The binder covers a mostly helical surface in the N-terminal part of the target, a sequence from a Solanum pentatricopeptide repeat-containing protein. Nonpolar side chains lie among polar and charged ones on this surface, and the adjoining loops offer backbone groups for hydrogen bonding.

Target sequence: MEVESLKLFEQFQEIGLKPDKLTFPIVLKICGHCLMIGTGGSLHLMAVKSGFSSDLHVNNTLLRMYARFGLIRFARQLFDEMLERDIVSWSSMMAAYVHWSDT

The starting binder is an 81-residue helical minibinder: PESPEERRRRRISEIVNSFSEEQLRRMADDLEELMADPELRKDPQVQKIMKFLARILIRARERYPDLLSDEELRRIERVLQ

Computed backbone of the complex, before any changes:
């Protein structure tokens, strides 16, 4: 399962995909919907290295992605480290806790 | 002696086999959303994403024949043209 997720990330690189502010949220949303945990984590690291770690929309998409994975600890860590939060940030974390019943 | 095209088809099949029908259906919904957005679908990077998803979904229909309607299939095939 993790090996197959890494193959997907390699395919993104093979087709020459160079995510930016427009495309990071798109690919992260797909990773969350399809539970592509390894690819999502690799894209998170790429977003940080590319200078998008303070972009609110990218960060909110990462929150939702990690919550869909059930990785609530990772989502909470990101939430705590974000420089700014909006209603989407807060509602995404609340919904994640309700859904996963994490106390 | 595997050609590059045969390798790509094999890797797409491996990807399809790693997903459930429900995940592939959600992937199809995401592709339809991109195709319906006139600003996003013109972006060259978004087009790469759309073409990648289209290859997966067309292959996935072989495993799940009812995954895509005939109308969806025709629209998705046009992405690759």
């Amino acid at each position: 399962m993790e090996v197959e997720s890494l193959k997907l990330f390699e395919q993104f690189q093979e087709i020459g995909l160079k995510p930016d502010k427009l495309t990071f949220p798109i690919v992260l949303k797909i990773c969350g919907h399809c539970l592509m945990i390894g690819t999502g984590g690799s894209l998170h690291l790429m977003a940080v290295k590319s200078g998008f770690s303070s972009d609110l929309h990218v960060n909110n998409t990462l929150l939702r992605m990690y919550a869909r994975f059930g990785l609530i600890r990772f989502a909470r860590q990101l939430f705590d480290e974000m420089l700014e939060r909006d209603i989407v940030s807060w509602s995404s974390m609340m919904a994640a806790y309700v859904h996963w019943s994490d106390t | 002696p595997e050609s590059p095209e045969e390798r790509r088809r094999r890797r797409i099949s491996e990807i399809v086999n790693s997903f459930s029908e429900e995940q592939l259906r959600r992937m199809a919904d995401d592709l339809e959303e991109l195709m319906a957005d006139p600003e996003l679908r013109k972006d060259p990077q978004v087009q790469k994403i759309m073409k990648f998803l289209a290859r997966i979904l067309i292959r996935a229909r072989e495993r799940y024949p009812d995954l895509l309607s005939d109308e969806e299939l025709r629209r998705i095939e046009r992405v690759l043209q």

All structures and binding effects described here, however plausible, are computed predictions and have not been measured. Each design makes one change to the parent sequence, the best binder so far, and is compared with it. The starting binder has no reliably predicted position on the target.

## Design 1: Q45L

Q45L, in binder helix 3, reduces predicted binding. A nonpolar side chain replaces an amide that can form hydrogen bonds. Neither binder is placed reliably, so contacts cannot explain the loss, and the change is dropped.

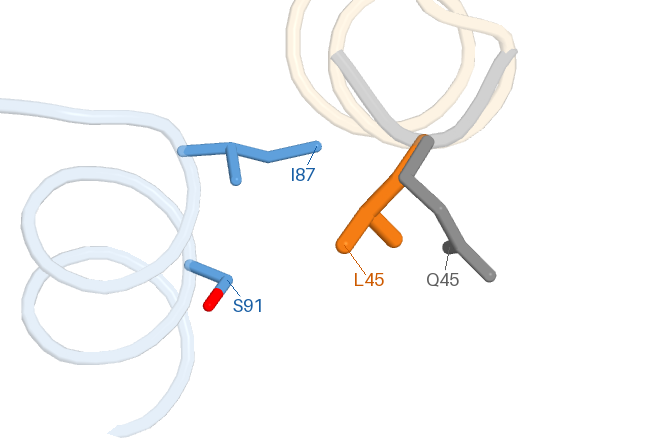
Q45L near target I87 and S91, with the parent overlaid on the new pose, the old side chain in gray, the new one in orange and target residues in blue. In every panel, a dashed line is a polar contact in that particular model; some don't hold up in repeat predictions, and the text doesn't count them.

## Design 2: R11H

Predicted binding is essentially unchanged by R11H in binder helix 1. The placement stays uncertain, but tolerance of a shorter, mostly neutral histidine suggests that arginine's charge matters little here. The parent sequence keeps R11.

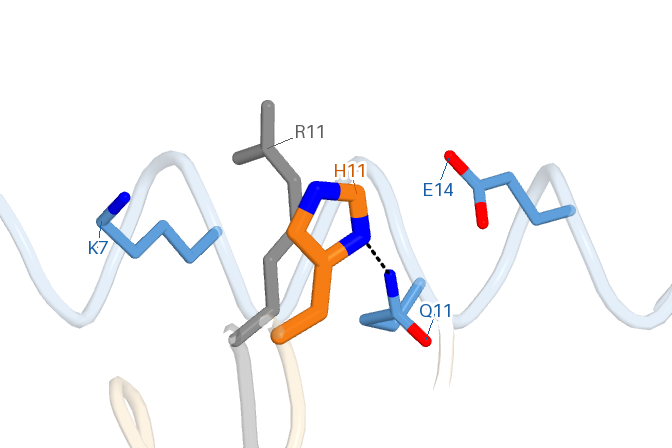
R11H on the binder, shown with target K7, Q11 and E14.

## Design 3: R11V

R11V, at the same position, gives a predicted loss and is discarded. There are no dependable contacts to compare. Valine is nonpolar and branches close to the backbone, so it may suit this helical site less well than arginine or histidine.

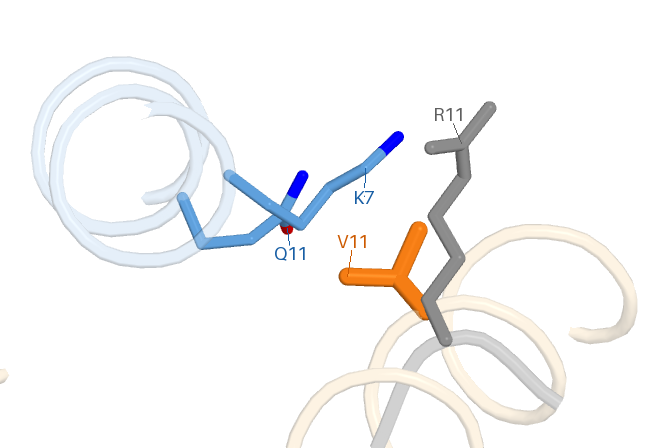
R11V on the binder, beside target K7 and Q11.

## Design 4: E14A

With E14A in binder helix 1, predicted affinity stays about the same. The binding mode remains unresolved, and removing the acidic group appears neither to cost nor to add much. The change is not kept.

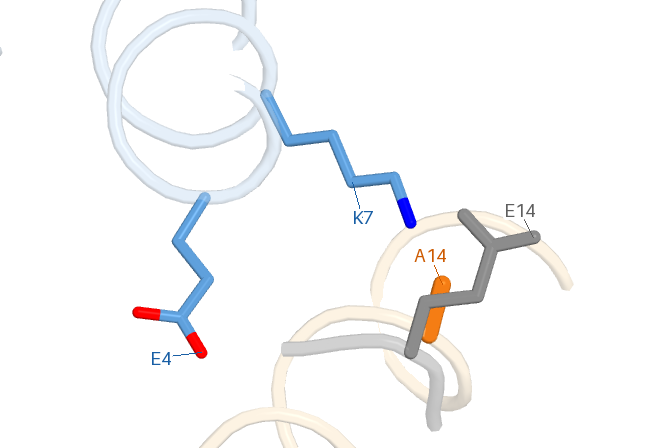
The binder's E14A change, with target E4 and K7.

## Design 5: Q45D

The binder carrying Q45D in helix 3 is predicted to bind more weakly, so Q45 stays. Aspartate is shorter than glutamine and negatively charged. As leucine also gives a loss, the position may prefer a neutral polar group, although no reliable contacts support this inference.

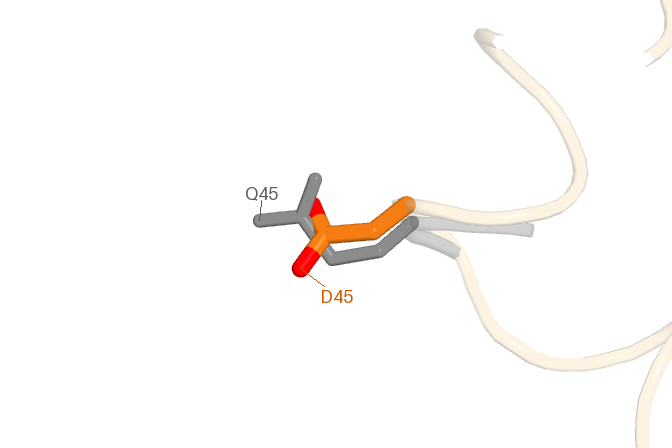
Q45D with the parent overlaid on the new pose and no target residue near enough to draw.

## Design 6: E14Y

E14Y in binder helix 1 leaves predicted binding much as it is and is not adopted. The complex is still poorly defined. A large aromatic ring, a methyl group and an acid all fare alike, suggesting that this position has little influence in the starting binder.

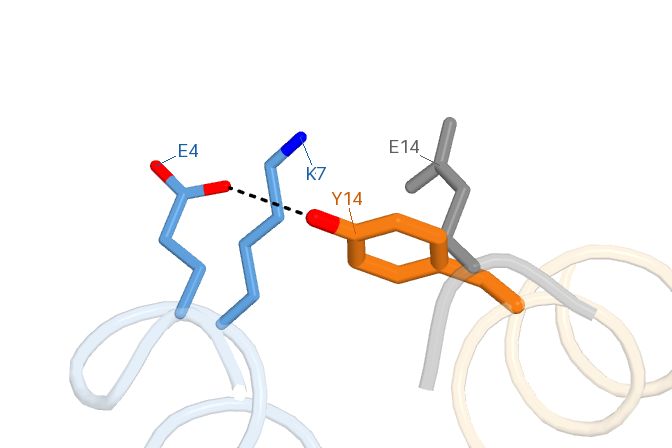
The binder's E14Y change, with target E4 and K7.

## Design 7: L34Y

Predicted affinity decreases with L34Y in binder helix 2, and the parent sequence retains leucine. The bulkier, hydroxyl-bearing ring may fit poorly in leucine's place, but the placement is too uncertain to identify a clash.

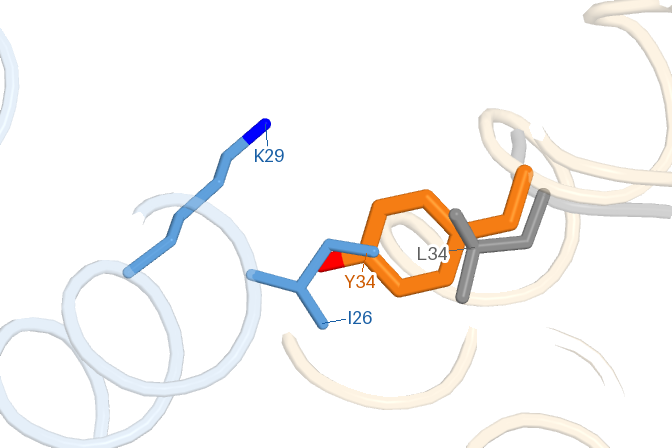
L34Y on the binder, alongside target I26 and K29.

## Design 8: F52K

F52K, in binder helix 3, produces a predicted loss and is set aside. A flexible, charged side chain replaces a hydrophobic ring. The site may disfavor polar groups, though neither binder has trustworthy contacts to show why.

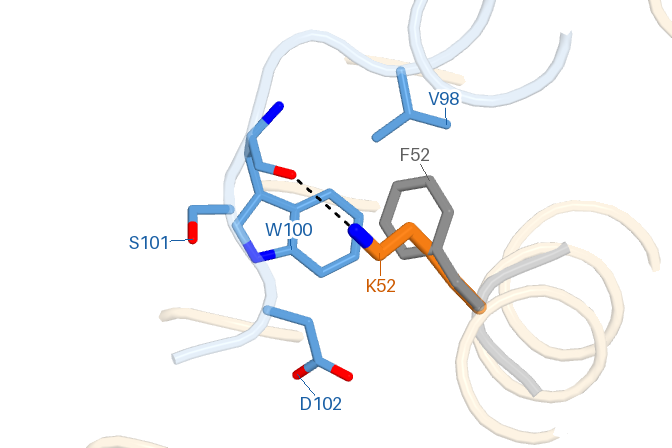
F52K near target V98, W100, S101 and D102, with the parent overlaid on the new pose.

## Design 9: Q45N

Q45N in binder helix 3 has no appreciable effect on predicted binding, and glutamine is retained. The binder still lacks a settled position. Asparagine is close to aspartate in size but keeps a neutral amide, which may be why it is tolerated where aspartate and leucine are not.

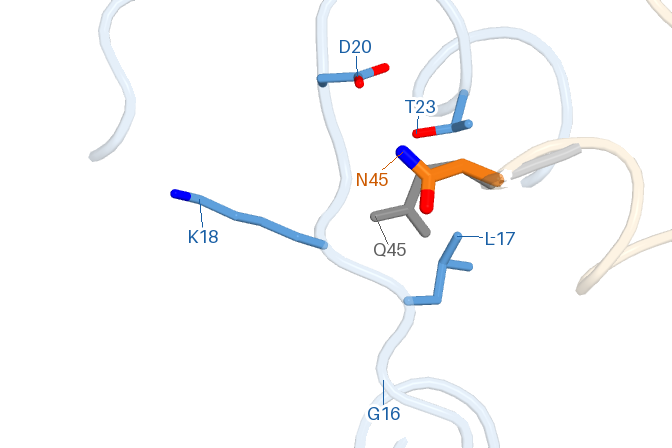
Q45N on the binder, with target G16, L17, K18, D20 and T23.

## Design 10: V46L

Predicted binding is reduced by V46L in binder helix 3, and the change is dropped. Leucine keeps the hydrophobic character while adding a carbon and moving the branch point. With both complexes uncertain, the loss has no clear structural explanation.

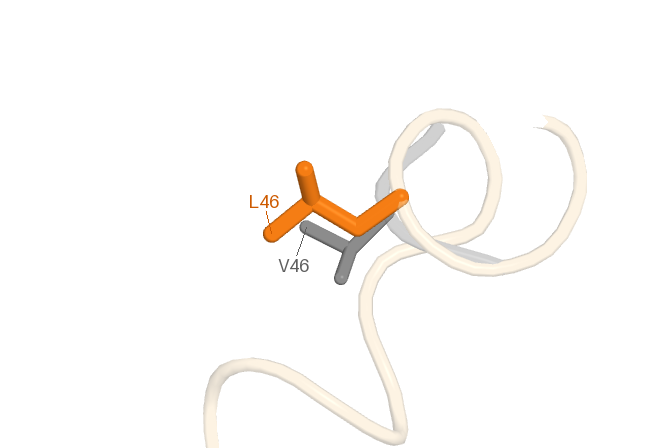
V46L with the parent superimposed on the new pose and no target residue within drawing range.

## Design 11: E33M

E33M in binder helix 2 lowers predicted affinity, so E33 remains. Methionine removes a negative charge that may be useful at this position, but neither model locates the binder well enough to name a partner for it.

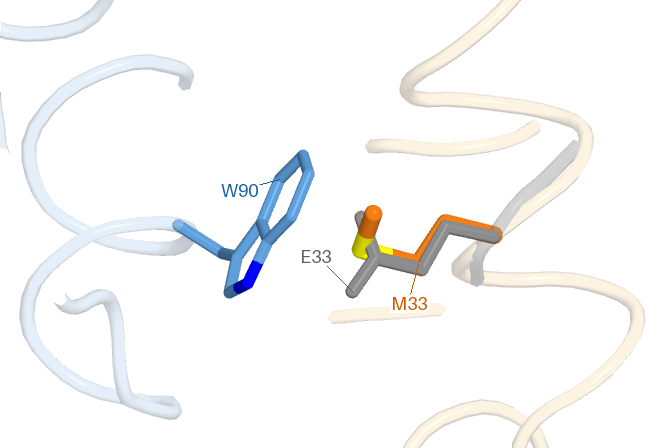
E33M near target W90, with the parent overlaid on the new pose.

## Design 12: Q45W

Q45W in binder helix 3 results in a predicted loss and is rejected. Contacts again cannot be assigned. Tryptophan, leucine and aspartate all fall below glutamine while asparagine roughly matches it, consistent with a preference for an uncharged amide.

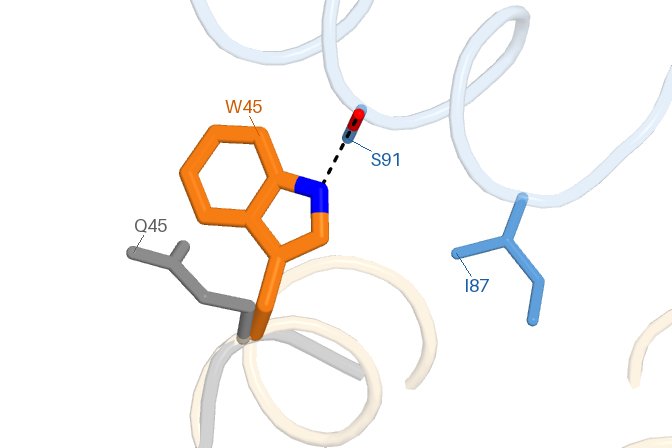
Q45W near target I87 and S91, with the parent superimposed on the new pose.

## Design 13: S13E

Predicted affinity holds roughly steady with S13E in binder helix 1. The added length and negative charge seem to be tolerated, but they do not resolve how the binder sits. The starting binder remains the parent sequence.

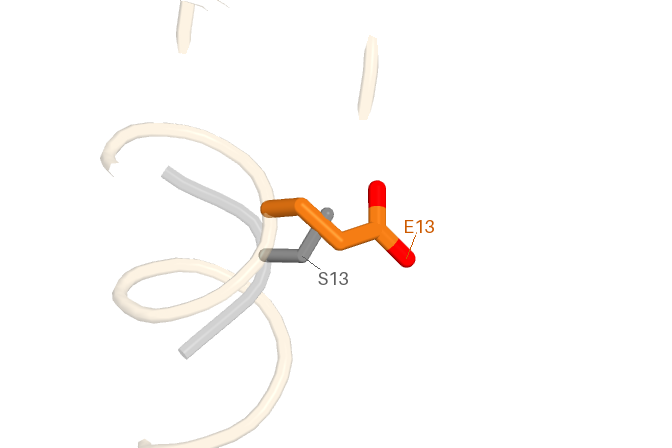
S13E on the binder, with no target residue close enough to show.

## Design 14: F52L

F52L in binder helix 3 gives a large predicted gain. The binder now takes a well-defined position, in which L52 rests against target Q11, F12 and I15.

Target F12 and I15 offer a hydrophobic surface, which the methylene groups of Q11 can extend. Leucine plausibly fits this patch better than the larger, rigid phenylalanine ring, while avoiding the cost of burying lysine's charge. This design becomes the parent sequence.

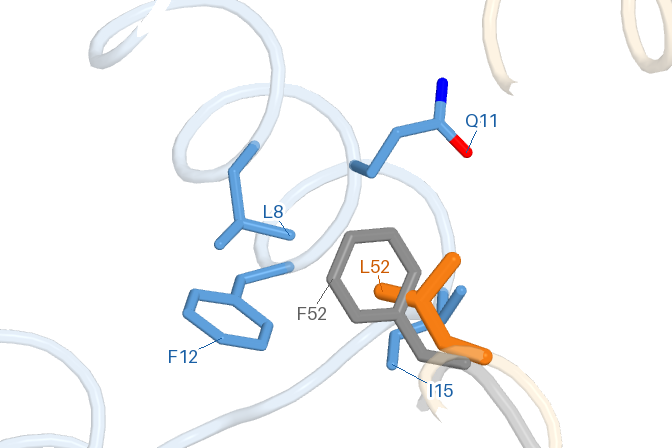
F52L on the binder, with target L8, Q11, F12 and I15.

## Design 15: F19M

The modelled interface improves with F19M, in the loop between binder helices 1 and 2. F19 touches target L8, C34 and M36, whereas M19 touches only M36. Elsewhere, binder K48 gains a hydrogen bond to the backbone of target G16, and binder I49 meets target V27. Binder V46 loses contact with target L22 and I26.

The slimmer, flexible methionine may let the binder settle differently, so the benefit could arise along helix 3, away from the changed residue. F19M is carried forward with F52L.

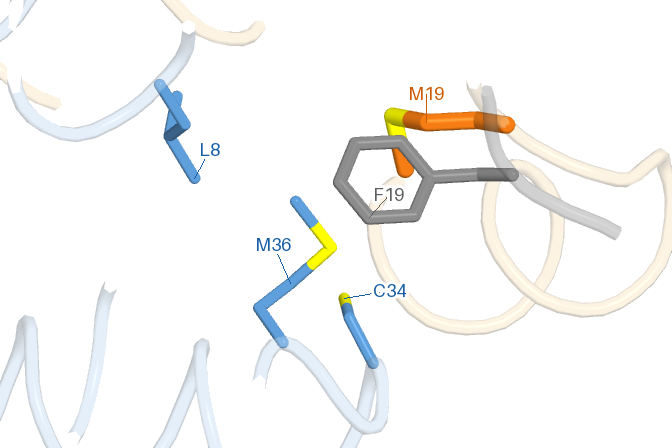
F19M on the binder, beside target L8, C34 and M36.

## Design 16: I15L

With I15L in helix 1, the binder is predicted to bind more tightly. Its isoleucine lies against target K7 and Q11, while leucine keeps K7 and trades Q11 for L8. Binder E14 no longer touches target K7.

Moving the side-chain branch outward seems to give this residue a more hydrophobic partner in target L8, which binder position 19 stopped touching after F19M. I15L joins the parent sequence.

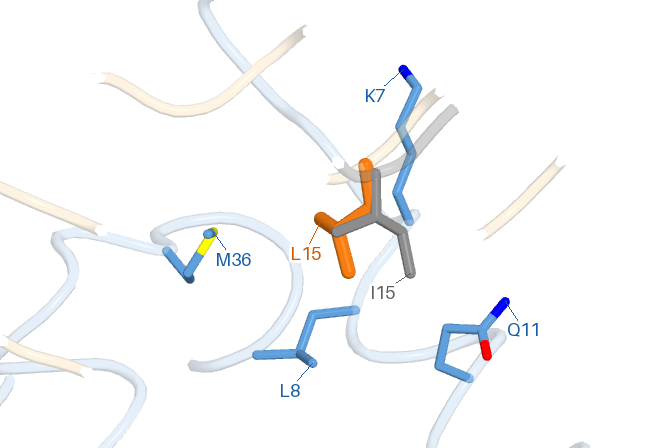
The binder's I15L change, with target K7, L8, Q11 and M36.

## Design 17: L52N

Predicted affinity decreases sharply with L52N in binder helix 3. Leucine sits against target Q11, F12 and I15, but with asparagine the whole binder can no longer be placed reliably.

The two side chains are similar in size, so polarity is the likely cause: an amide gives up favorable interactions with water when pressed against a hydrophobic patch. Together with the phenylalanine and lysine results, this points to a need for both nonpolar character and a suitable shape. L52 is retained.

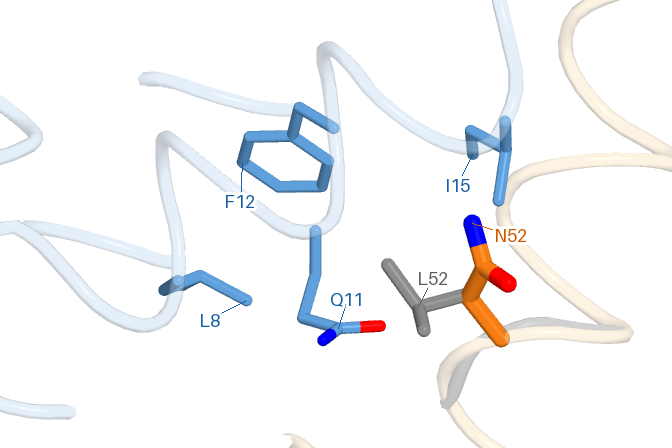
The L52N variant overlaid on the parent's pose, with target L8, Q11, F12 and I15.

## Design 18: M19K

The modelled interface deteriorates with M19K, in the loop after binder helix 1. Lysine keeps methionine's contact with target M36 and adds a hydrogen bond to the backbone of target C34, while binder E14 regains contact with target K7.

These added contacts do not explain the loss. One possibility is that partly burying a charge beside target M36 costs more than the hydrogen bond returns, whereas methionine is flexible without being charged. The parent sequence keeps M19.

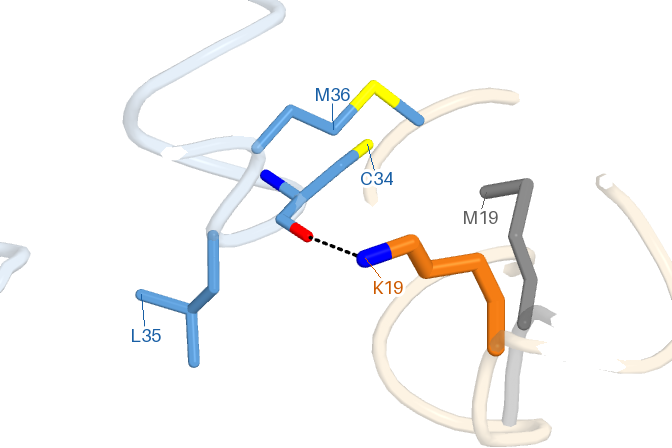
M19K on the binder, with target C34, L35 and M36.

## What the target wants from a binder

The best binder is design 16, which combines F52L, F19M and I15L. It has a confidently modelled interface and a large predicted gain over the start.

Final sequence: PESPEERRRRRISELVNSMSEEQLRRMADDLEELMADPELRKDPQVQKIMKLLARILIRARERYPDLLSDEELRRIERVLQ

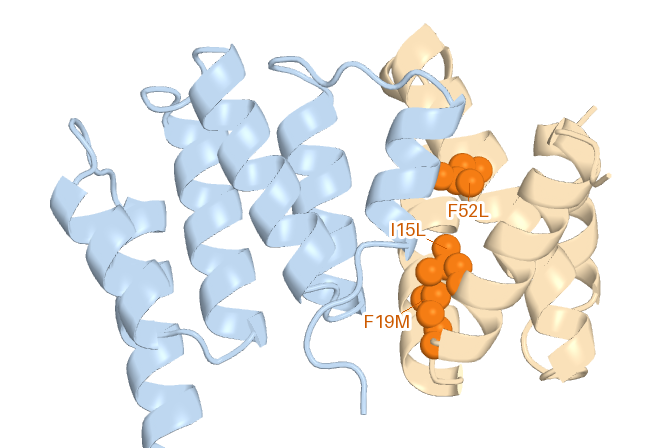
The final complex, with the target in pale blue, the binder in pale orange and the side chains changed by I15L, F19M and F52L as orange spheres.

The predictions favor medium-sized, nonaromatic hydrophobic side chains at binder positions 52, 19 and 15. Leucine at 52, against target Q11, F12 and I15, has the largest effect. Methionine at 19 suits target M36, and leucine at 15 reaches target K7 and L8.

Other binder residues extend this nonpolar surface in the final model. I49 lies against target L17, T23, I26 and V27, L53 against target I30, and M27 against target C34. Binder L34 and L40 both meet target I26, and binder L40 and D43 cover target L22. Of these positions only 34 is varied, with leucine preferred to tyrosine.

Polar contacts complete the interface. Binder Q23, R26 and K48 form hydrogen bonds to the target backbone at C34, H33 and G16, respectively, and binder D30 forms one with target H33. Their individual contributions are untested, as is a possible repulsion between binder R26 and target R68. Binder Q45 touches target L17 and hydrogen-bonds to the backbone of target K18, while binder E33 forms a salt bridge with target K29. These contacts may explain the predicted preference for a neutral amide at 45 and an acid at 33, although those comparisons come from binders with uncertain placement.

The predictions argue against phenylalanine, lysine or asparagine at binder position 52, and against phenylalanine or lysine at 19. In the starting binder they also disfavor leucine, aspartate or tryptophan at 45, along with R11V, E33M, L34Y and V46L, while the changes tried at 13 and 14 make little difference.